The target is pullulanase from Bacillaceae, possibly a single domain of it. Its binding site consists largely of loops and strands, where acidic side chains lie among hydrophobic ones and a pair of histidines.

Target sequence: MKGMTNVESDANIERIEQKMEIKSHTIELVEDPFGILSGNRYELFLHIEIPEDDELFSEKGLKIKVLLIEDEKGYHLSHYHIIEAITDRILDFELDEDEEQLIEAYCIEQAKEYQNAKE

The starting design is a 70-residue minibinder: SKRPREGGERKRMIIAIKRALVVLVRKIVVLKKLYDENREDGILADKYKREIEEVKSIEYELEAILEELQ

Folding the sequences together gives this model.
Amino acid sequence: MKGMTNVESDANIERIEQKMEIKSHTIELVEDPFGILSGNRYELFLHIEIPEDDELFSEKGLKIKVLLIEDEKGYHLSHYHIIEAITDRILDFELDEDEEQLIEAYCIEQAKEYQNAKE
Amino acid sequence: SKRPREGGERKRMIIAIKRALVVLVRKIVVLKKLYDENREDGILADKYKREIEEVKSIEYELEAILEELQ
């Protein structure tokens, strides 16, 4: 017997949007001690989860390789590409605007934490 | 909903150049370490110095192309 009214109504509302989730990451500062490129660059690999009904879904898993730039104007996304996690094959897909904003905000937070840990 | 494929030829070229620039920077760092480690061997040090200058020249040209595309 399952009589939770909240479960029936709220569950329907909460399931109208399924989204990409970032499960874990790695981060590395790209060494440029000779100042060849302006600003600092962070390379991140994001392990992500995508709903099974999405065209991007892969049973082999997904990563996003991100290059983030930090300069005098702040942090911004330089570029990214989506990788099949097991094979490292680059997939010919793009993230939508909300997903790009999500990974950019996530990567900026991680770069700031990375920099604070070195201080 | 459908996901767009990676953008057109111009966008793919811009991304590829940006990726290559990171690779070149990493190569210069490695070459500089090799130069520093072999500084007392004049022939080997000169070799690494020349390779560094070659990679820097390529990096410069790629940045110029990137500026044109953007």

The binder's N-terminal loop lies against the target's D54, E55, F93 and E94. Its first helix runs from the target's H79 and H81 to a loop bearing P33, F34, I36 and L37, which the second helix also reaches. Each variant is built on, and compared with, the best design so far, called the reference. All structures and effects on binding are computed rather than measured, so they may be mistaken.

What does V29I do, in the first helix, where the binder's valine rests on the target's P33? Predicted affinity decreases. The variant has no reliable pose, so crowding by the extra carbon is only a guess.

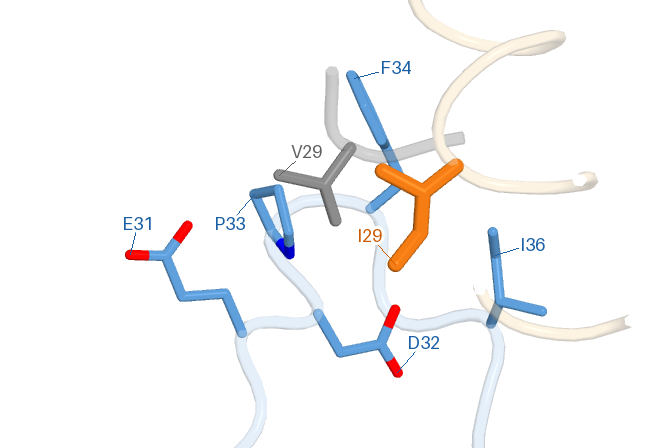
V29I near the target's P33 and F34, with the old side chain gray, the new one orange and target residues blue. Only one of the repeated predictions is pictured each time, with dashes for its possible hydrogen bonds; only those that persist from model to model count as bonds in the text.

Can K33R stand in for the first-helix lysine that forms a salt bridge with the target's E31? The substitution decreases predicted affinity. Keeping the charge is evidently not enough, but there is no dependable pose to show why.

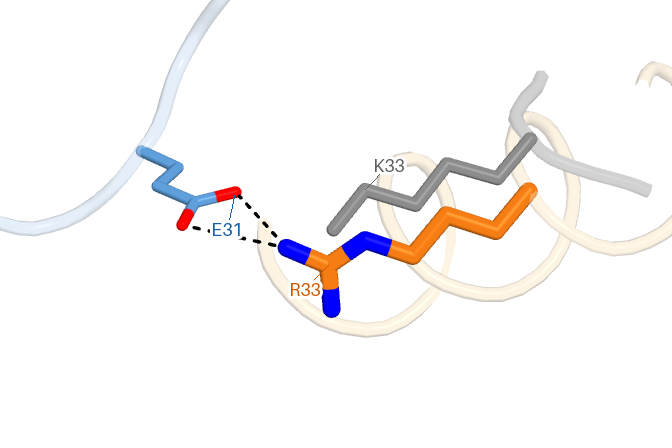
K33R beside the target's E31.

How about E59M, in the second helix, where glutamate lies against the target's I36? Predicted affinity increases greatly, and this variant becomes the reference. Methionine touches both I36 and L37, and its flexible, nonpolar chain probably suits them better than a carboxylate does. Elsewhere, the binder's L21 and I28 gain contacts with the same loop, while K33 loses its salt bridge, which therefore seems dispensable.

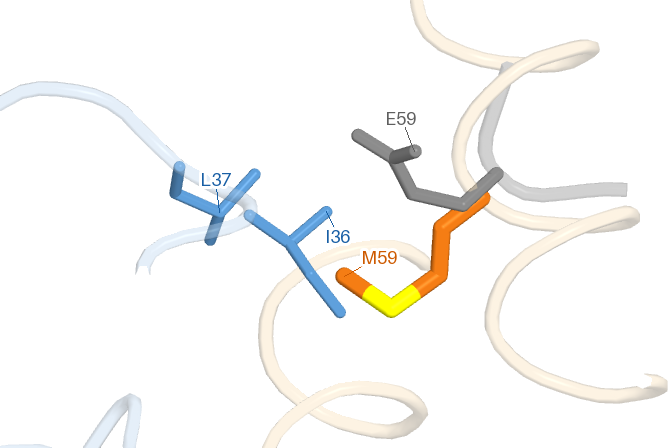
E59M with the target's I36 and L37.

The binder's loop residue R3 pairs with the target's D54 and E99, leans on L56 and F93, and hydrogen-bonds to E55 and E94. What follows from R3A? Predicted affinity decreases sharply. Alanine only grazes E55, and the binder's P4 and G7 lose their hydrogen bonds to E94. Arginine likely anchors the loop, offering charge to the acids and a long stem to their hydrophobic neighbors.

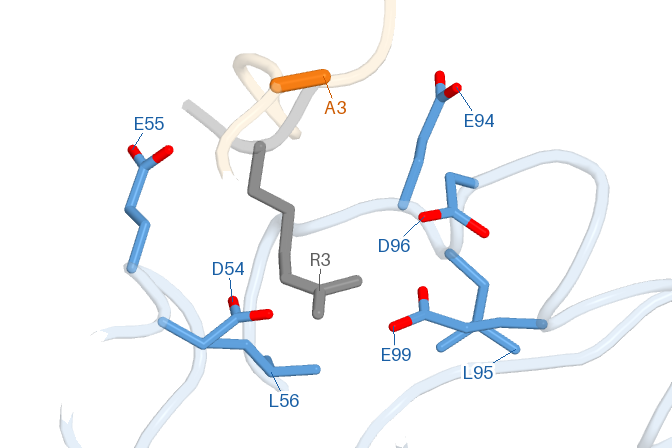
R3A among the target's D54, E55, L56, E94 and E99.

What if the first helix takes K18S and K32W together? K18 hydrogen-bonds to the backbone of the target's S78 and touches H79, while K32 covers P33 and F34. Predicted affinity is about the same, and neither substitution is kept. Serine hardly reaches its neighbors, whereas tryptophan retains the old partners. Both changes may be tolerated, or their effects may cancel.

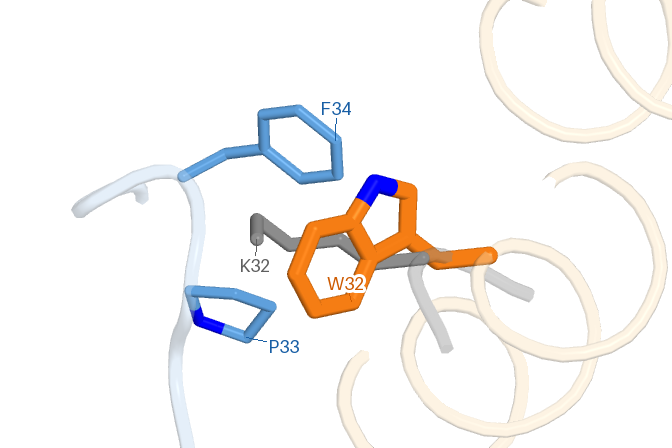
K32W over the target's P33 and F34.

Does I28L matter, where the first helix meets the target's F34? It increases predicted affinity and joins E59M in the reference. Leucine still contacts F34, and the binder's L21 loses touch with the target's L37, so the contacts alone do not explain the gain. Moving the side chain's branch outward may improve the fit to the ring or favor the helix.

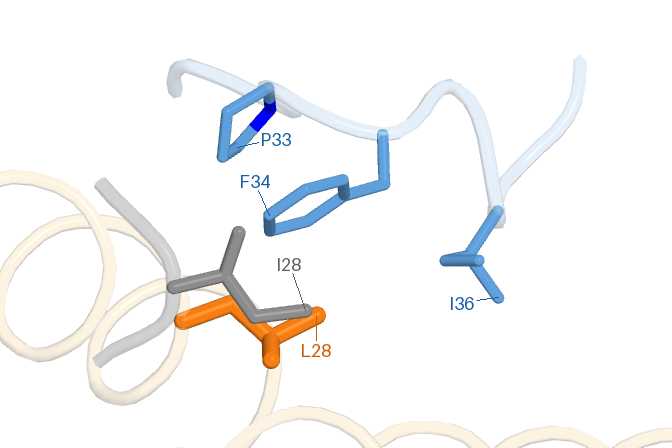
I28L near the target's P33, F34 and I36.

In the first helix, R26 forms salt bridges with the target's E28 and E43, touches V30 and sits close to the positive K65. How does R26A fare? A large decrease in predicted affinity results, and the binder cannot be placed with confidence. Pairing with the glutamates probably outweighs any repulsion from K65.

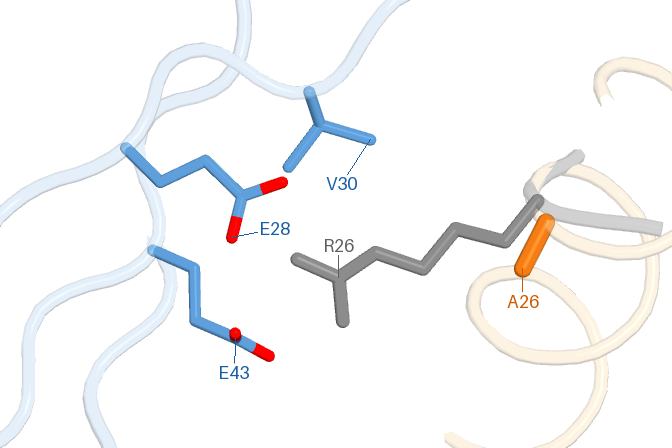
R26A laid onto the reference pose, with the target's E28, V30 and E43.

What happens with K56W, where a second-helix lysine lies along the target's I36? Predicted affinity decreases steeply. No trustworthy pose emerges, but a bulky, rigid ring may not fit where a slender lysine does, even beside a hydrophobic partner.

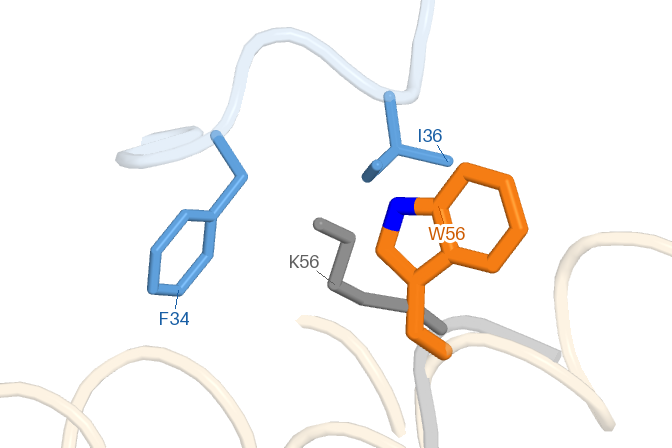
K56W laid onto the reference pose, near the target's F34 and I36.

Would S1Y make a difference at the binder's tip, where serine just brushes the target's D53 and E55? Predicted affinity holds roughly steady, and the reference stands. Tyrosine makes backbone hydrogen bonds with both residues, rests on D54 and hydrogen-bonds to D96. At a flexible terminus, such contacts may only repay the cost of ordering the chain and displacing water.

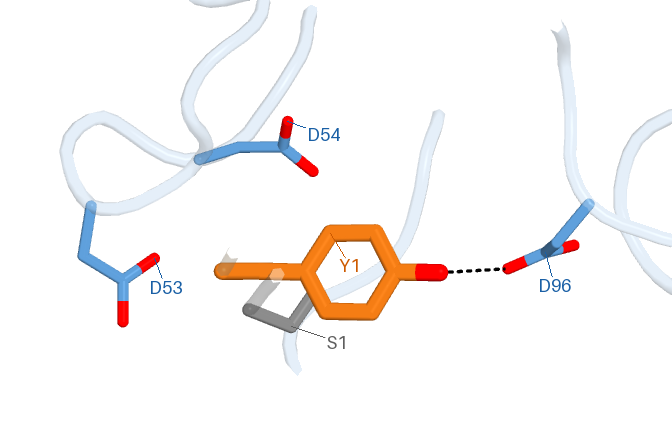
S1Y with the target's D53, D54 and D96.

The binder's R5, in the loop, touches the target's F93, and its R19, in the first helix, touches H81. What comes of combining R5E and R19G? There is little change in predicted affinity, so the pair is set aside. Both contacts give way to glancing ones, E5 with the target's E94 and G19 with H79. Neither arginine appears essential, although their separate effects are unknown.

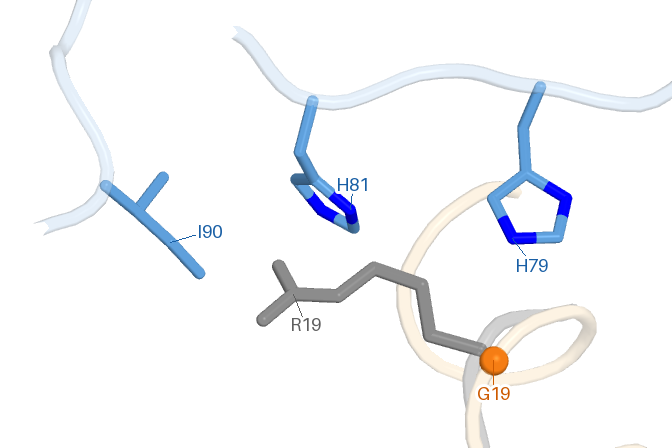
R19G near the target's H79, H81 and I90.

What about K18Q with R26V, replacing the lysine at the target's S78 and H79 and the arginine at E28 and E43? Together they greatly decrease predicted affinity and leave the pose uncertain. Lost salt bridges at position 26 would fit the R26A result, though K18Q may contribute too.

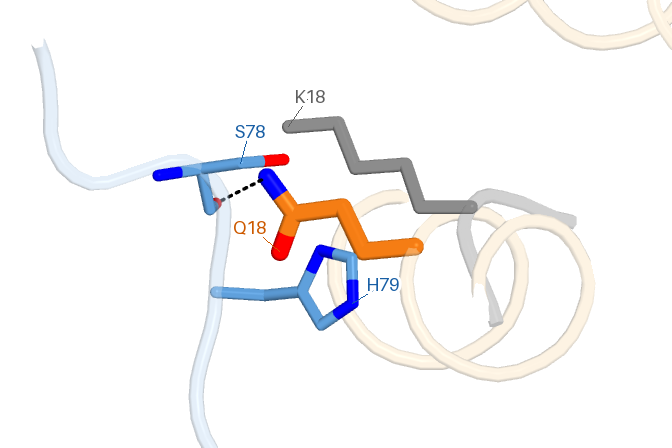
K18Q beside the target's S78 and H79.

How does the design respond to I52A, which shortens a second-helix residue resting on the target's F34? Predicted affinity decreases by a wide margin. Alanine makes no lasting contact with the target, suggesting that a larger hydrophobic side chain is needed here to help bury the ring.

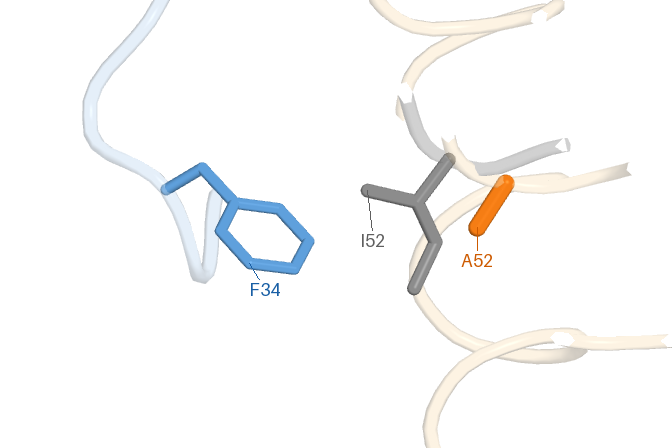
I52A with the target's F34.

Suppose R19D comes with E63I: what then? The binder's R19 lies on the target's H81, while E63, in the second helix, scarcely reaches I36 and L37. Predicted affinity increases, and both substitutions enter the reference. Aspartate hydrogen-bonds to H79 and H81, and isoleucine settles against L37, as does the binder's L21 again. A hydrogen-bond acceptor plausibly suits the histidines, and a nonpolar chain the leucine, but neither substitution can be credited alone.

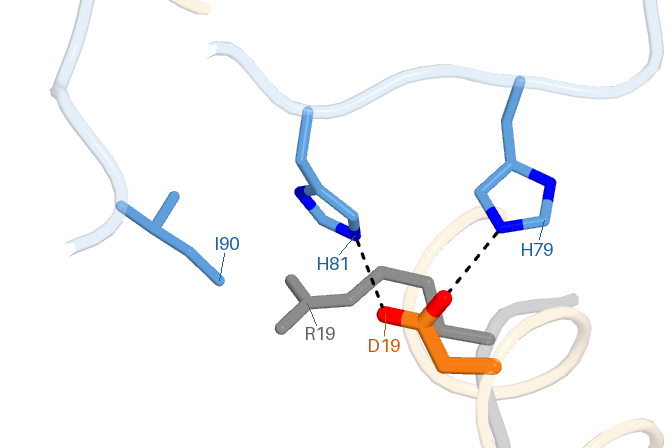
R19D near the target's H79, H81 and I90.

Does E6I change anything, given that this loop glutamate sits near the target's similarly charged D92? Predicted affinity stays about level, and E6 remains. Isoleucine contacts D92 and E94, and the binder's R12 gains a salt bridge with D92, but G7 loses its hydrogen bond to E94. These shifts may offset one another.

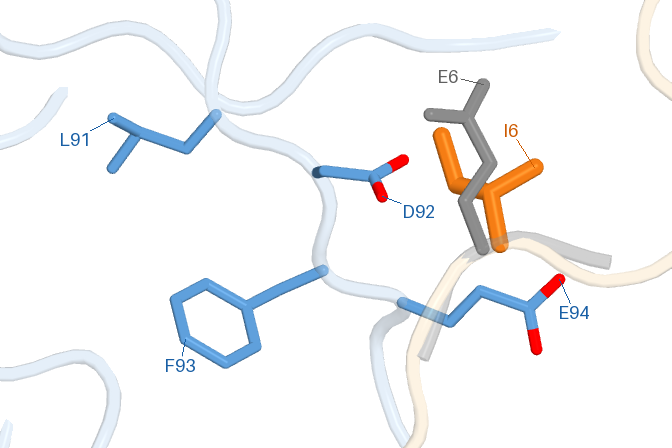
E6I along the target's L91, D92, F93 and E94.

What is the effect of P4D, where the binder's loop makes a backbone hydrogen bond with the target's E94? Predicted affinity hardly moves, so proline stays. The bond survives, as it requires no particular side chain. Aspartate brings a negative charge near E94, perhaps balanced by a new backbone hydrogen bond from the binder's E6 to the target's D92.

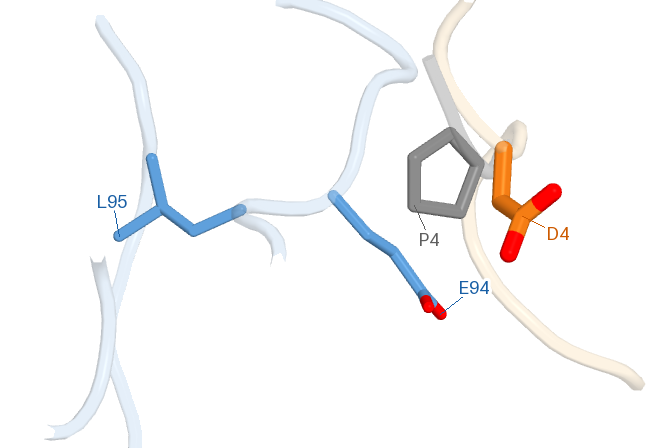
P4D beside the target's E94 and L95.

How do two tyrosines, R3Y and I52Y, compare with the arginine that bridges the target's D54 and E99 and the isoleucine on F34? This variant shows a decrease in predicted affinity. Y52 still touches F34, but Y3 trades the arginine's network for a backbone hydrogen bond with E94. The missing salt bridges are a likely cause, in line with R3A, though the effect of I52Y cannot be separated.

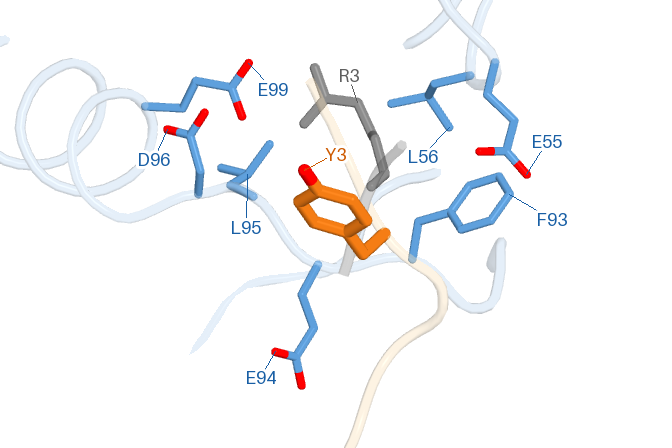
R3Y among the target's E55, L56, F93, E94 and E99.

And E6D, which shortens the binder's acidic side chain near the target's D92? Predicted affinity is essentially unchanged, and the reference is kept. Aspartate no longer sits close to D92 and only skims E94. As with E6I, the original repulsion seems to cost little.

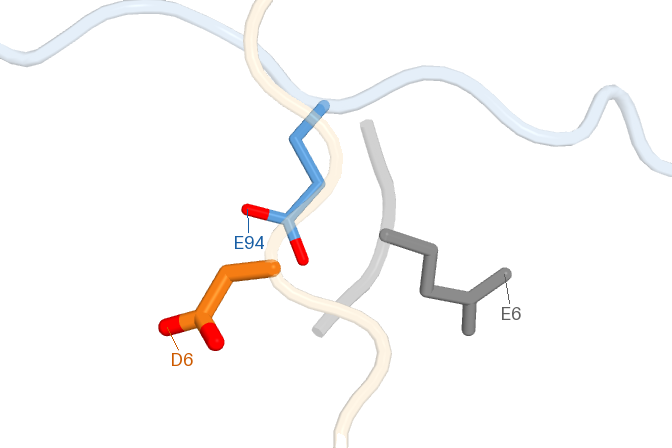
E6D near the target's E94, with the old binder laid onto the new pose.

Where does P4R lead, replacing the proline whose backbone bonds to the target's E94? It leaves predicted affinity much as it was and is not carried forward. Arginine lies against F93, the binder's positions 4 and 7 lose their hydrogen bonds to E94, and its S1 and K2 gain bonds to E55. The loop seems able to exchange one set of contacts for another.

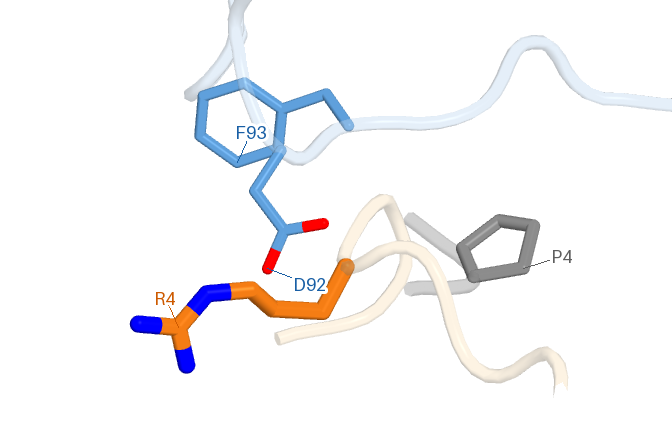
P4R near the target's D92 and F93, with the old binder laid onto the new pose.

What does K2N bring, at a loop lysine in faint contact with the target's E55? No appreciable change in predicted affinity follows, and lysine is retained. Asparagine touches E55 just as lightly, suggesting that the charge here adds little.

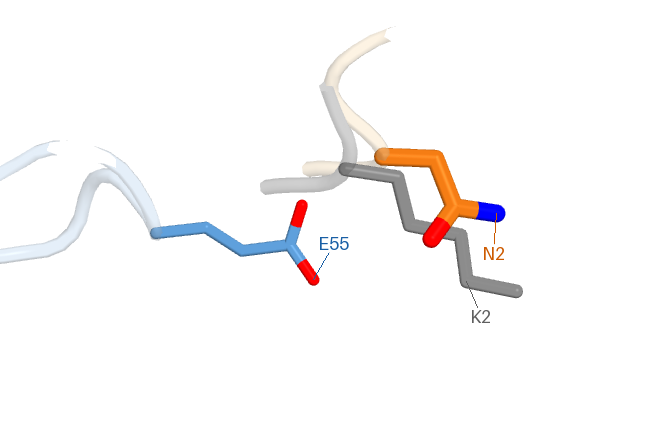
K2N beside the target's E55.

The best design overall carries R19D, I28L, E59M and E63I. Its interface is modelled with confidence, and its predicted affinity is far above that of the start.

Its sequence is: SKRPREGGERKRMIIAIKDALVVLVRKLVVLKKLYDENREDGILADKYKREIEEVKSIMYELIAILEELQ

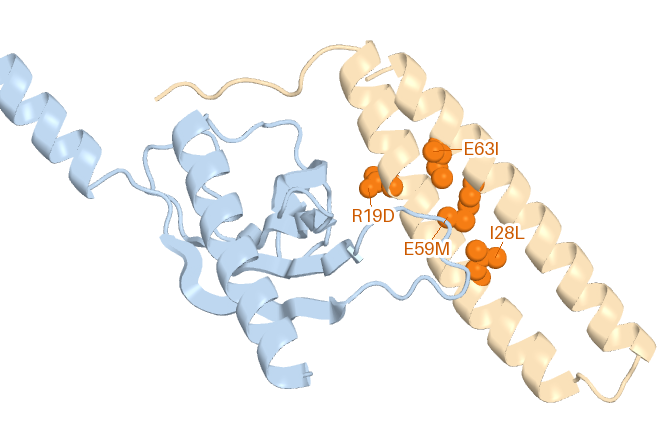
The whole final complex, with the target pale blue, the binder pale orange and side chains that differ from the start as orange spheres.

Against this target, the predictions favor two arginine anchors on the binder: R3 for the target's D54 and E99, and R26 for E28 and E43. They also favor well-fitted nonpolar cover for the target's hydrophobic loop, with the binder's L28 and I52 on F34, M59 on I36 and L37, V29 on P33, and the slim chain of K56 along I36. Aspartate at binder position 19, facing the histidines, and isoleucine at 63, facing L37, are favored as a pair.

The predictions argue against replacing either anchor or trimming I52 to alanine, and against the larger side chains of V29I, K33R and K56W. Binder positions 1, 2, 4, 5 and 6 tolerate the substitutions tried, but extra contacts there bring no clear increase in predicted affinity.